A binder for this site on the YtkA-like domain-containing protein from Vineibacter terrae faces a mixed chemical problem. A strand presents valine and isoleucine side chains beside an aspartate, arginines and a lysine stand nearby, and the start of the chain offers a largely nonpolar stretch. One small helical protein has to accommodate both the oily patches and the charges. All structures and outcomes here are computed, and none comes from an assay.

Target sequence: MTQLTAVLATAITLLSVPAWAQGTRQRVDLDCQPADAALAYLCTVRIADAAGKPIEGTDLTLSAEMPSMPMAHSVQPVRAMPVAGQPGAYQGRIELEMTGEWAVKVQVKGPRPDIVVRKLDFQPDKVTPAATR

Starting minibinder, 93 residues: NREEGYSKFIDFLIEELKPLLEDEDYERLKAHKKMLGGELSEEAVKDMLELMVDLLKDKLSNPEAKQAYQIIAAMRQNPKIFEKAFEAWKKAQ

Predicted starting complex, target first:
Amino acid sequence: MTQLTAVLATAITLLSVPAWAQGTRQRVDLDCQPADAALAYLCTVRIADAAGKPIEGTDLTLSAEMPSMPMAHSVQPVRAMPVAGQPGAYQGRIELEMTGEWAVKVQVKGPRPDIVVRKLDFQPDKVTPAATR
Amino acid sequence: NREEGYSKFIDFLIEELKPLLEDEDYERLKAHKKMLGGELSEEAVKDMLELMVDLLKDKLSNPEAKQAYQIIAAMRQNPKIFEKAFEAWKKAQ
């Protein structure tokens, strides 16, 4: 933080800062549940613009990797497909190599490219948020 | 070149924010930066700054996070502030 403060002090001397936020980001939510086979999970992505309007027609991929094992296999990316009758919802099936903590990544191709990461604890009967730091 | 410099400056900002963010949010910044690449256009820089602001806005009870939020929001809103911060950082290297 000390270096960031020093950098800003130099930059501020001649400029003013507007007080509001423009360009609020699209919201991407991810939830996963056990699927129909061991180590298989069904992940649902919900994407909406800043006003809460569902975003349809985008290209989403899901992947996962174990942050605790740098040499562990990453899960092959899968495409999340639109859920019929649920605008803005996309679903994909991922197959993990083992239970435990995984970082699931959602890559959004548009309309605004984005990547969202959720750390989840995958167990045979449930998926829960990973413990925070 | 300038776009490579921007990329390295953004990497510096990500690392300065690490102790203020939950692991998931830090990993998101790293992944998003990797997606944008090693040379950042001005538009890509604004995108990274916007994400940083969004991740910090719920942490303002922490005074250090509030300060970081204000600094980064200023750079996002005003390209001249960003450029001065970048040049200051570059000289400190």

Each design makes substitutions in the baseline, the best binder so far, beginning with this starting sequence.

## Design 1: Leu51 and Ile81

In silico, the affinity of the Leu51→Gln/Ile81→Phe variant falls far below the baseline's. Leu51, in the binder's third helix, packs against the target's Arg25, while Ile81 in the fifth only grazes the target's Ala11 and Leu15. The variant cannot be placed reliably, so its contacts are unknown. Lost nonpolar packing or added bulk could be responsible.

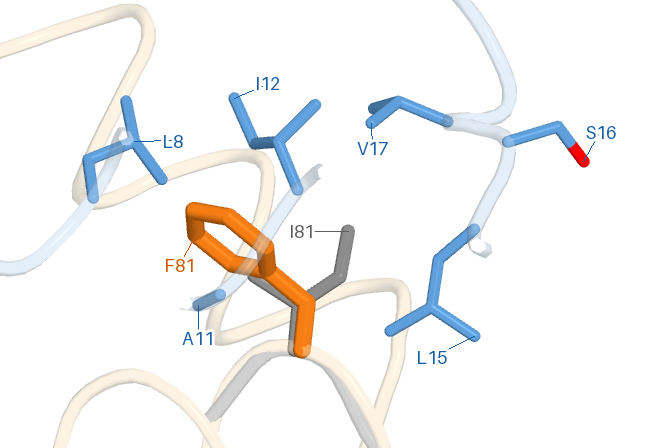
Ile81→Phe, overlaid on the baseline's pose near the target's Ala11 and Leu15, with the old side chain gray, the new one orange and target residues blue. In every panel, a dashed line is a polar contact in that particular model; a bond that most other predictions lack is treated as absent in the text.

## Design 2: Arg28

With Arg28→Glu, predicted binding comes out weaker than the baseline's. From the binder's second helix, Arg28 forms a salt bridge with the target's Asp114, hydrogen-bonds to its Ile115 backbone and rests on its Val116 and Val117. It also sits near a like charge, the target's Arg25. Glutamate could relieve that repulsion but cannot pair with an aspartate, and here it yields no trustworthy pose.

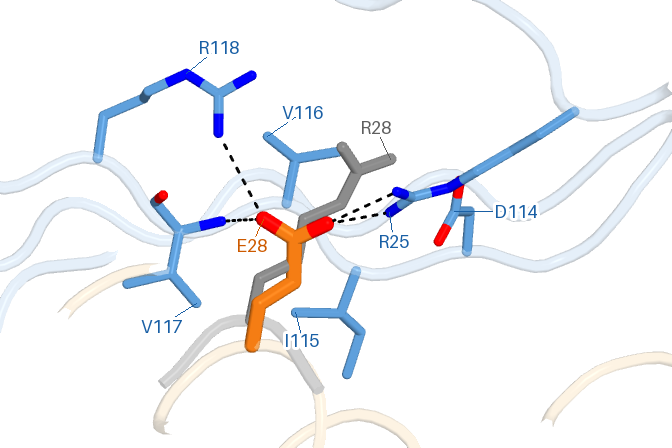
Arg28→Glu beside the target's Arg25 and Asp114 through Arg118.

## Design 3: Leu51

Swapped into the baseline, Leu51→Glu impairs modelled binding and leaves the pose uncertain. An acid beside the target's Arg25 sounds attractive, but arginine also has a hydrocarbon stem on which leucine can pack. Both polar replacements at this position occur in poorer designs, suggesting that the packing matters.

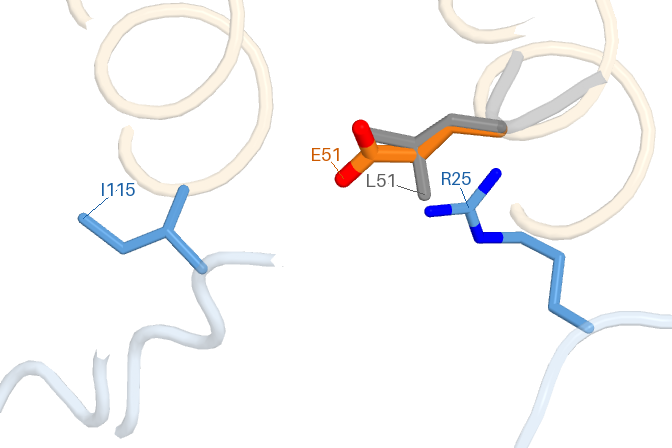
Leu51→Glu, overlaid on the baseline's pose near the target's Arg25 and Ile115.

## Design 4: Gln77

As a result of Gln77→Arg, predicted affinity is neither gained nor lost. In the binder's fourth helix, glutamine lies against the target's Pro18, whereas arginine merely brushes its Val17 and Trp20. Elsewhere, binder Asp54 pairs with the target's Arg25, and binder Ala88 and Trp89 meet its Val7. These contacts bring no net benefit, and Gln77 stays.

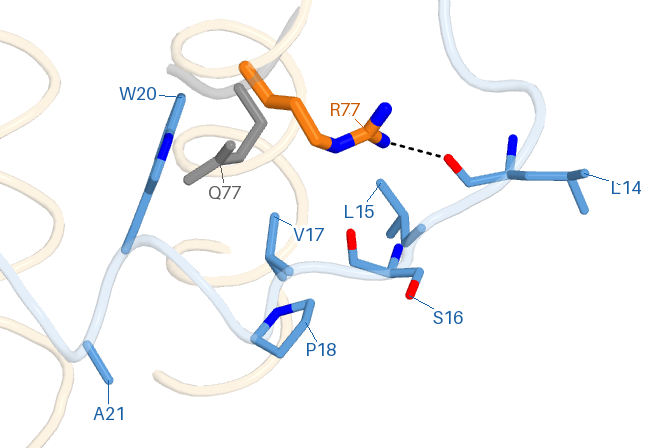
Gln77→Arg near the target's Val17, Pro18 and Trp20.

## Design 5: Asp23 and Glu50

The computed affinity of Asp23→Glu/Glu50→Ile declines sharply, and no dependable pose emerges. Binder Asp23, in the second helix, forms salt bridges with the target's Lys119 and Arg133. Binder Glu50, in the third, does so with the target's Arg25 and Arg112. One substitution lengthens an acid and the other removes one, so either could disturb the charge pairing.

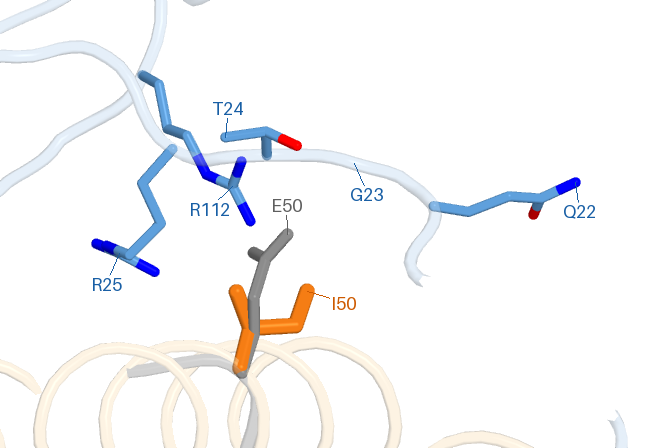
Glu50→Ile, overlaid on the baseline's pose near the target's Arg25 and Arg112.

## Design 6: Ala74

With Ala74→Trp, modelled binding comes out about equal to the baseline's. This alanine in the fourth helix has no consistent partner, while tryptophan reaches the target's Ile12, Leu15 and Val17. Binder Trp89 also picks up the target's Val7. The contacts do not explain why the extra packing earns nothing, and the substitution is left behind.

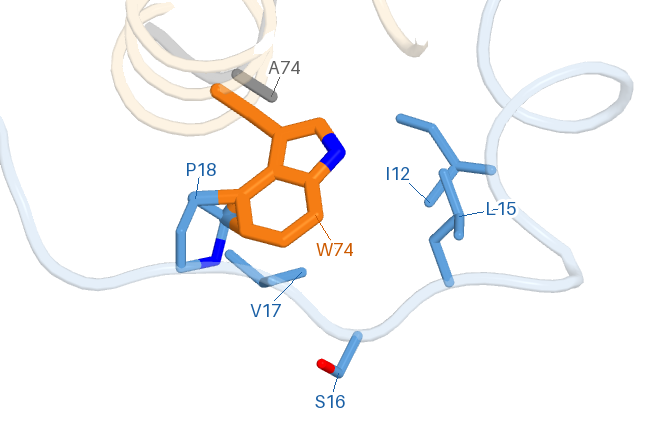
Ala74→Trp among the target's Ile12, Leu15 and Val17.

## Design 7: Phe12

Introducing Phe12→Ala leaves predicted binding essentially unaltered. The ring in the binder's first helix rests on the target's Gln3, and alanine gives up that contact, while binder Asp54 gains a salt bridge to the target's Arg25. The ring appears dispensable here, but with nothing gained, the baseline keeps it.

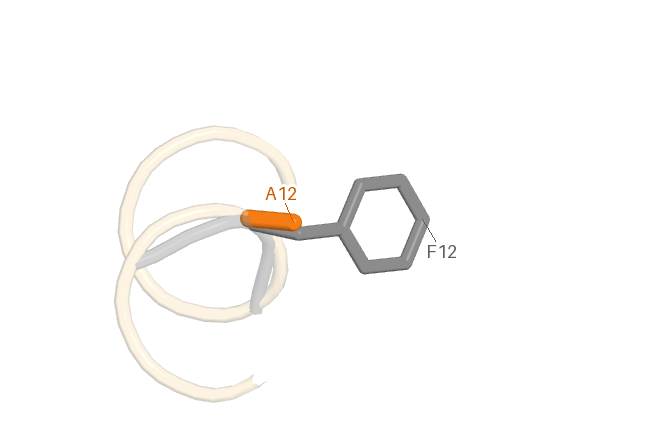
Phe12→Ala, with the old binder overlaid on the new pose and no target residue near enough to draw.

## Design 8: Lys18 and Lys84

As a result of Lys18→Glu/Lys84→Glu, computed affinity rises. In the first helix, binder Glu18 keeps the backbone hydrogen bond to the target's Arg133 and adds a salt bridge to it. In the fifth, Glu84 gives up the lysine's contact with the target's Ala11. Binder Glu50 also meets the target's Gly23, and binder Asp54 pairs with its Arg25.

Replacing bases with acids plausibly suits this arginine-rich site, though neither substitution is tested alone. Both enter the baseline.

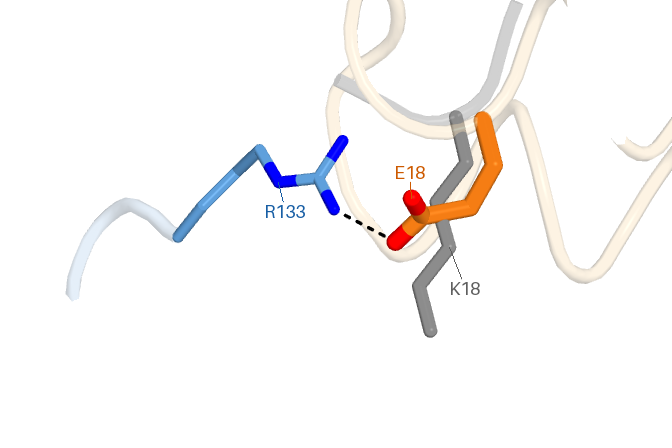
Lys18→Glu beside the target's Arg133.

## Design 9: Arg28

In silico, Arg28→Glu on this updated baseline causes a steep drop in affinity, again without a reliable pose. Arginine's bonds to the target's Asp114 and Ile115 are at stake as before. Glutamate would also sit next to the binder's own Glu27, which may make that stretch of helix too acidic.

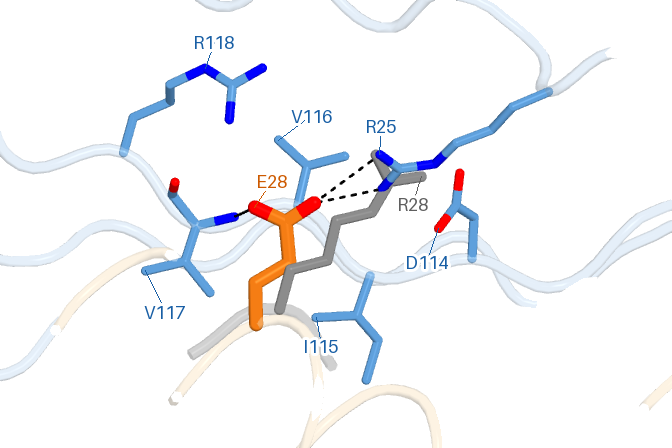
Arg28→Glu with the target's Arg25, Asp114, Ile115 and Arg118.

## Design 10: His32

With His32→Lys, predicted binding comes out much weaker than the baseline's. His32, in the second helix, touches and hydrogen-bonds to the target's Asp114. Lysine could pair with that acid, but it would add positive charge one turn from binder Arg28 and near the target's Arg25. Such crowding is only an inference, since the variant's pose is unresolved.

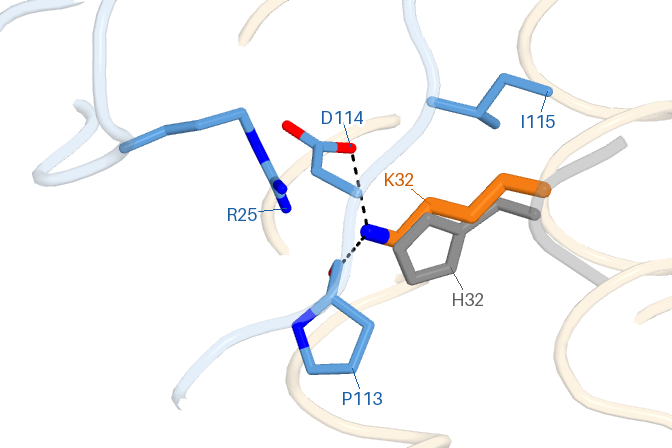
His32→Lys near the target's Arg25, Asp114 and Ile115.

## Design 11: Glu27 and Asp47

Swapped into the baseline, Glu27→Lys/Asp47→His severely impairs modelled binding, and the complex cannot be placed with confidence. Binder Glu27, in the second helix, hardly reaches the target's Val117. Binder Asp47, in the third, forms salt bridges with the target's Arg25 and Arg112. Both substitutions remove negative charge opposite a basic surface, and this design cannot separate their effects.

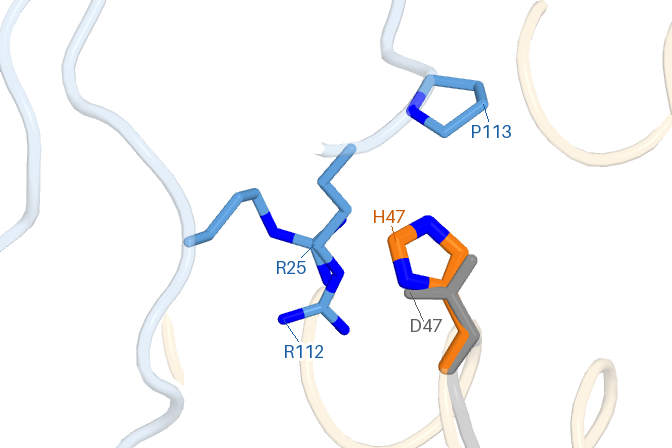
Asp47→His, overlaid on the baseline's pose near the target's Arg25 and Arg112.

## Design 12: Glu27

As a result of Glu27→Lys alone, much predicted affinity is lost, and the pose is again in doubt. This substitution is enough to account for the previous result, leaving the effect of His47 unknown. Since Glu27 makes so little contact, the likelier cause is the new positive charge approaching the target's basic residues.

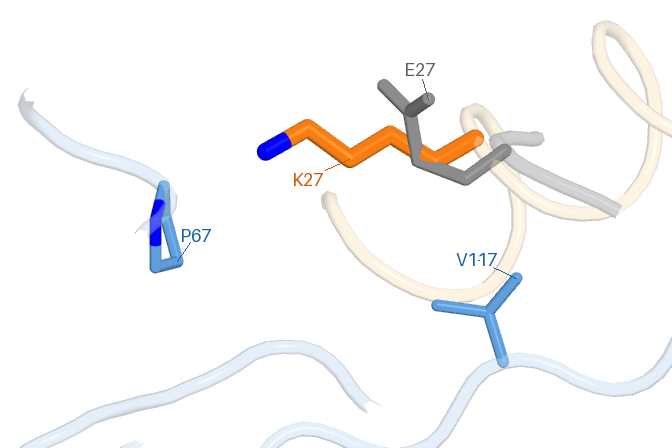
Glu27→Lys near the target's Pro67 and Val117.

## Design 13: Glu27

The computed affinity of the Glu27→Leu variant improves on the baseline's. Leucine only skims the target's Ala103 and Val117, and binder Asp23 stops packing on the target's Arg133, so the contacts explain little. An uncharged, helix-favoring residue may suit this nonpolar spot better than either glutamate or lysine. Leu27 is carried forward.

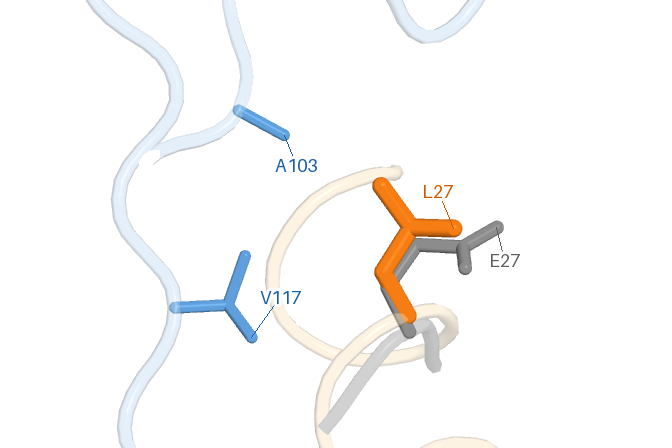
Glu27→Leu near the target's Ala103 and Val117.

## Design 14: Arg28

With Arg28→Glu, predicted binding now comes out level with the baseline's. Glutamate gives up the pairing with the target's Asp114, forms salt bridges with its Arg25 and Arg118, and hydrogen-bonds to its Val117 backbone. Losses elsewhere may offset this, including the bridge from binder Glu24 to the target's Arg118.

Only Leu27 distinguishes this variant from Design 9, so removing the neighboring acid seems to make Glu28 tolerable. The baseline nevertheless keeps Arg28.

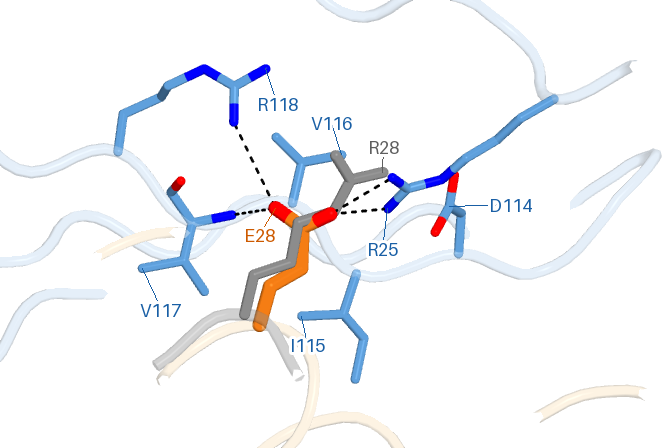
Arg28→Glu with the target's Arg25, Val117 and Arg118.

## Design 15: Arg28 and Arg76

Introduced together, Arg28→Glu/Arg76→Tyr boost modelled binding. Glu28 again pairs with the target's Arg25 and Arg118, while binder Asp47 and Glu24 lose their respective bridges to those arginines. In the fourth helix, Arg76 only grazes the target's Gln22, but tyrosine packs against its Trp20. Binder Glu50 also gains a hydrogen bond to the target's Thr24, and binder Tyr69 meets its Val17.

Because Glu28 alone is neutral on this baseline, the gain points to Tyr76 and its aromatic contact, at least in Glu28's company. Both join the baseline.

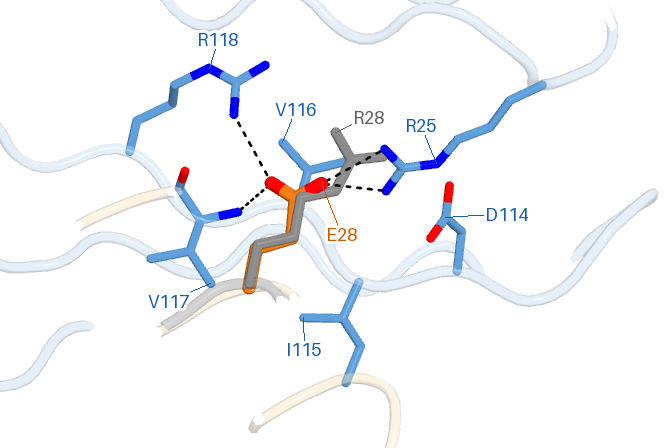
Arg28→Glu beside the target's Arg25 and Val116 through Arg118.

## Design 16: Glu16 and Ala88

As a result of Glu16→His/Ala88→Trp, predicted affinity falls. Binder Glu16, in the first helix, lightly touches the target's Thr2 and Gln3, whereas histidine finds no steady partner. In the fifth helix, Ala88 packs on the target's Val7, which the larger tryptophan only brushes. Binder Ile71 also loses the target's Leu4. Bulk may spoil a close fit, but neither substitution is isolated.

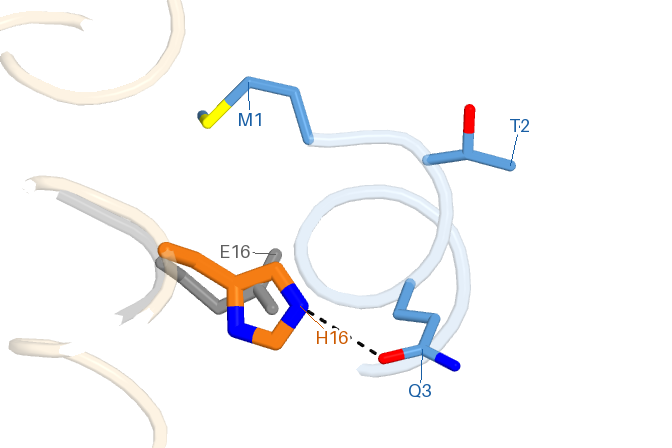
Glu16→His near the target's Met1, Thr2 and Gln3.

## Design 17: Met35

In silico, the Met35→Leu variant's affinity declines relative to the baseline's. From the second helix, methionine lies across the target's Pro113, Asp114 and Ile115, while leucine retains only the isoleucine. Binder Asp47 also loses its salt bridge to the target's Arg112. Although binder Glu28 and His32 gain contact with the target's Ile115, methionine's flexible reach appears to suit this surface better.

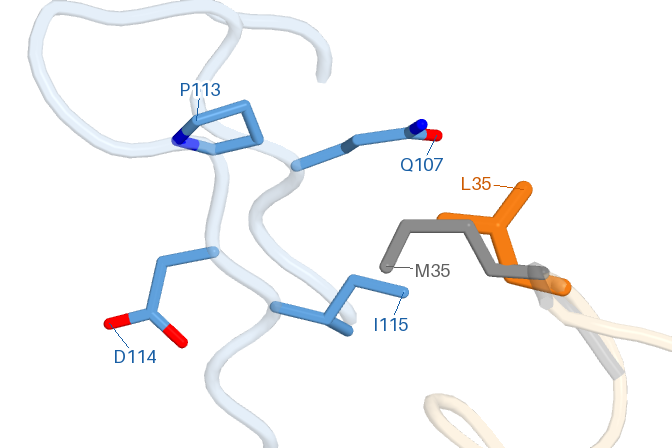
Met35→Leu against the target's Pro113, Asp114 and Ile115.

## Design 18: His32

With His32→Lys, computed binding comes out stronger than the baseline's. Lysine replaces histidine's hydrogen bond to the target's Asp114 with a salt bridge and packs on its Ile115, despite the like charge of its nearby Arg25. Binder Gln67 gains a hydrogen bond to the target's Thr5, while binder Asp54 loses its bridge to the target's Arg25.

Why the reversal from Design 10? Binder position 28 is now acidic, which probably eases the crowding of positive charge and leaves the target's Asp114 free for lysine, though positions 27 and 76 have changed too. Lys32 is kept.

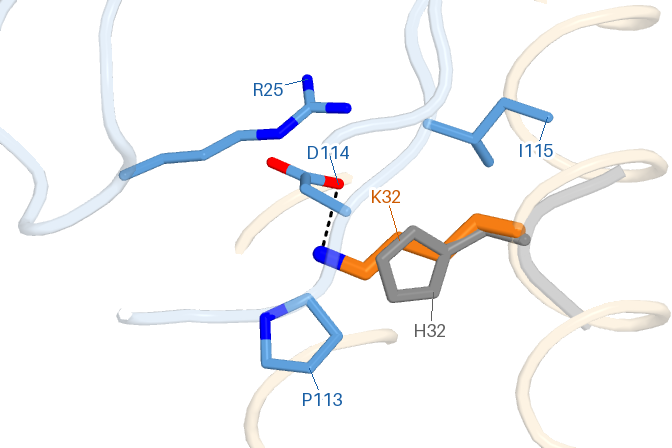
His32→Lys with the target's Arg25, Asp114 and Ile115.

## Design 19: Ala92

Swapped into the baseline, Ala92→Met does not appreciably alter predicted binding. Alanine near the end of the fifth helix has no stable contact, whereas methionine reaches the target's Val7, as does binder Phe12 in this variant. Binder Ala88 already covers that valine, so further packing may be redundant. Ala92 stays.

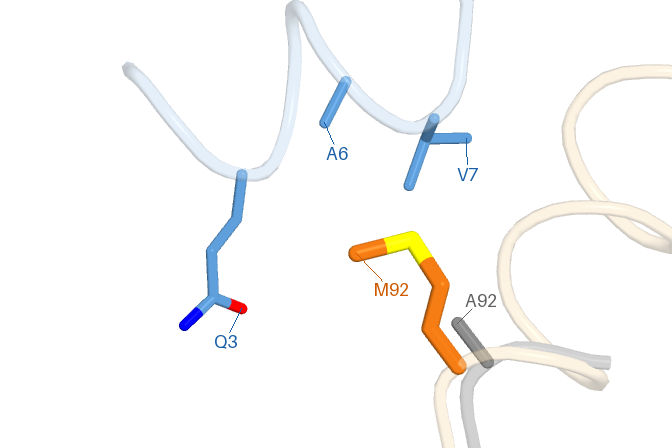
Ala92→Met near the target's Gln3, Ala6 and Val7.

## What the predictions favor

The best binder is Design 18, carrying Lys18→Glu/Glu27→Leu/Arg28→Glu/His32→Lys/Arg76→Tyr/Lys84→Glu. It has a confidently modelled interface and is predicted to bind far better than the starting design.

Its sequence: NREEGYSKFIDFLIEELEPLLEDEDYLELKAKKKMLGGELSEEAVKDMLELMVDLLKDKLSNPEAKQAYQIIAAMYQNPKIFEEAFEAWKKAQ

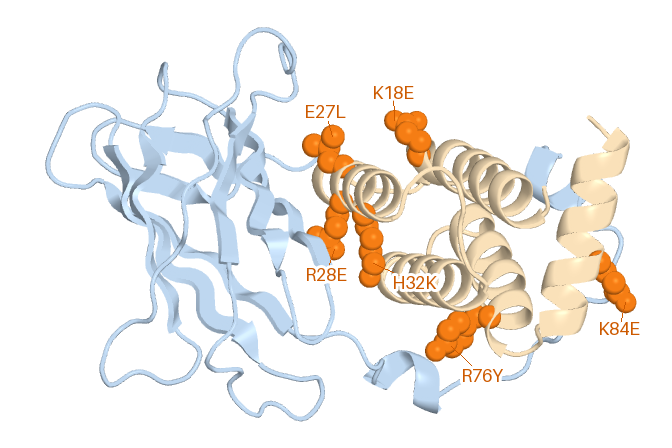
The final complex, with the target pale blue, the binder pale orange and side chains that differ from the start shown as orange spheres.

The predictions favor a second helix fitted to the target's strand from Asp114 to Lys119. There, binder Glu28 pairs with the target's Arg25 and Arg118, binder Lys32 with its Asp114, and flexible Met35 covers its Ile115. Binder position 27 does best uncharged, with leucine resting on the target's Pro67 and Lys119 in the final model. Around this core, acids at binder positions 18, 23 and 47 meet the target's Arg133, Lys119 and Arg112, respectively.

Nonpolar contacts complete the favored interface: binder Leu51 on the target's Arg25, aromatic Tyr76 on its Trp20, and Ile71, Ala88 and Trp89 along its N-terminal segment. Extra bulk toward that segment brings no predicted gain.

The computed results argue against lysine at binder position 27, glutamate at 51 and leucine at 35. They also discourage adjacent acids at 27 and 28, or bases at both 28 and 32. At this site, a charge is favored when it suits both its partner on the target and its neighbors on the binder.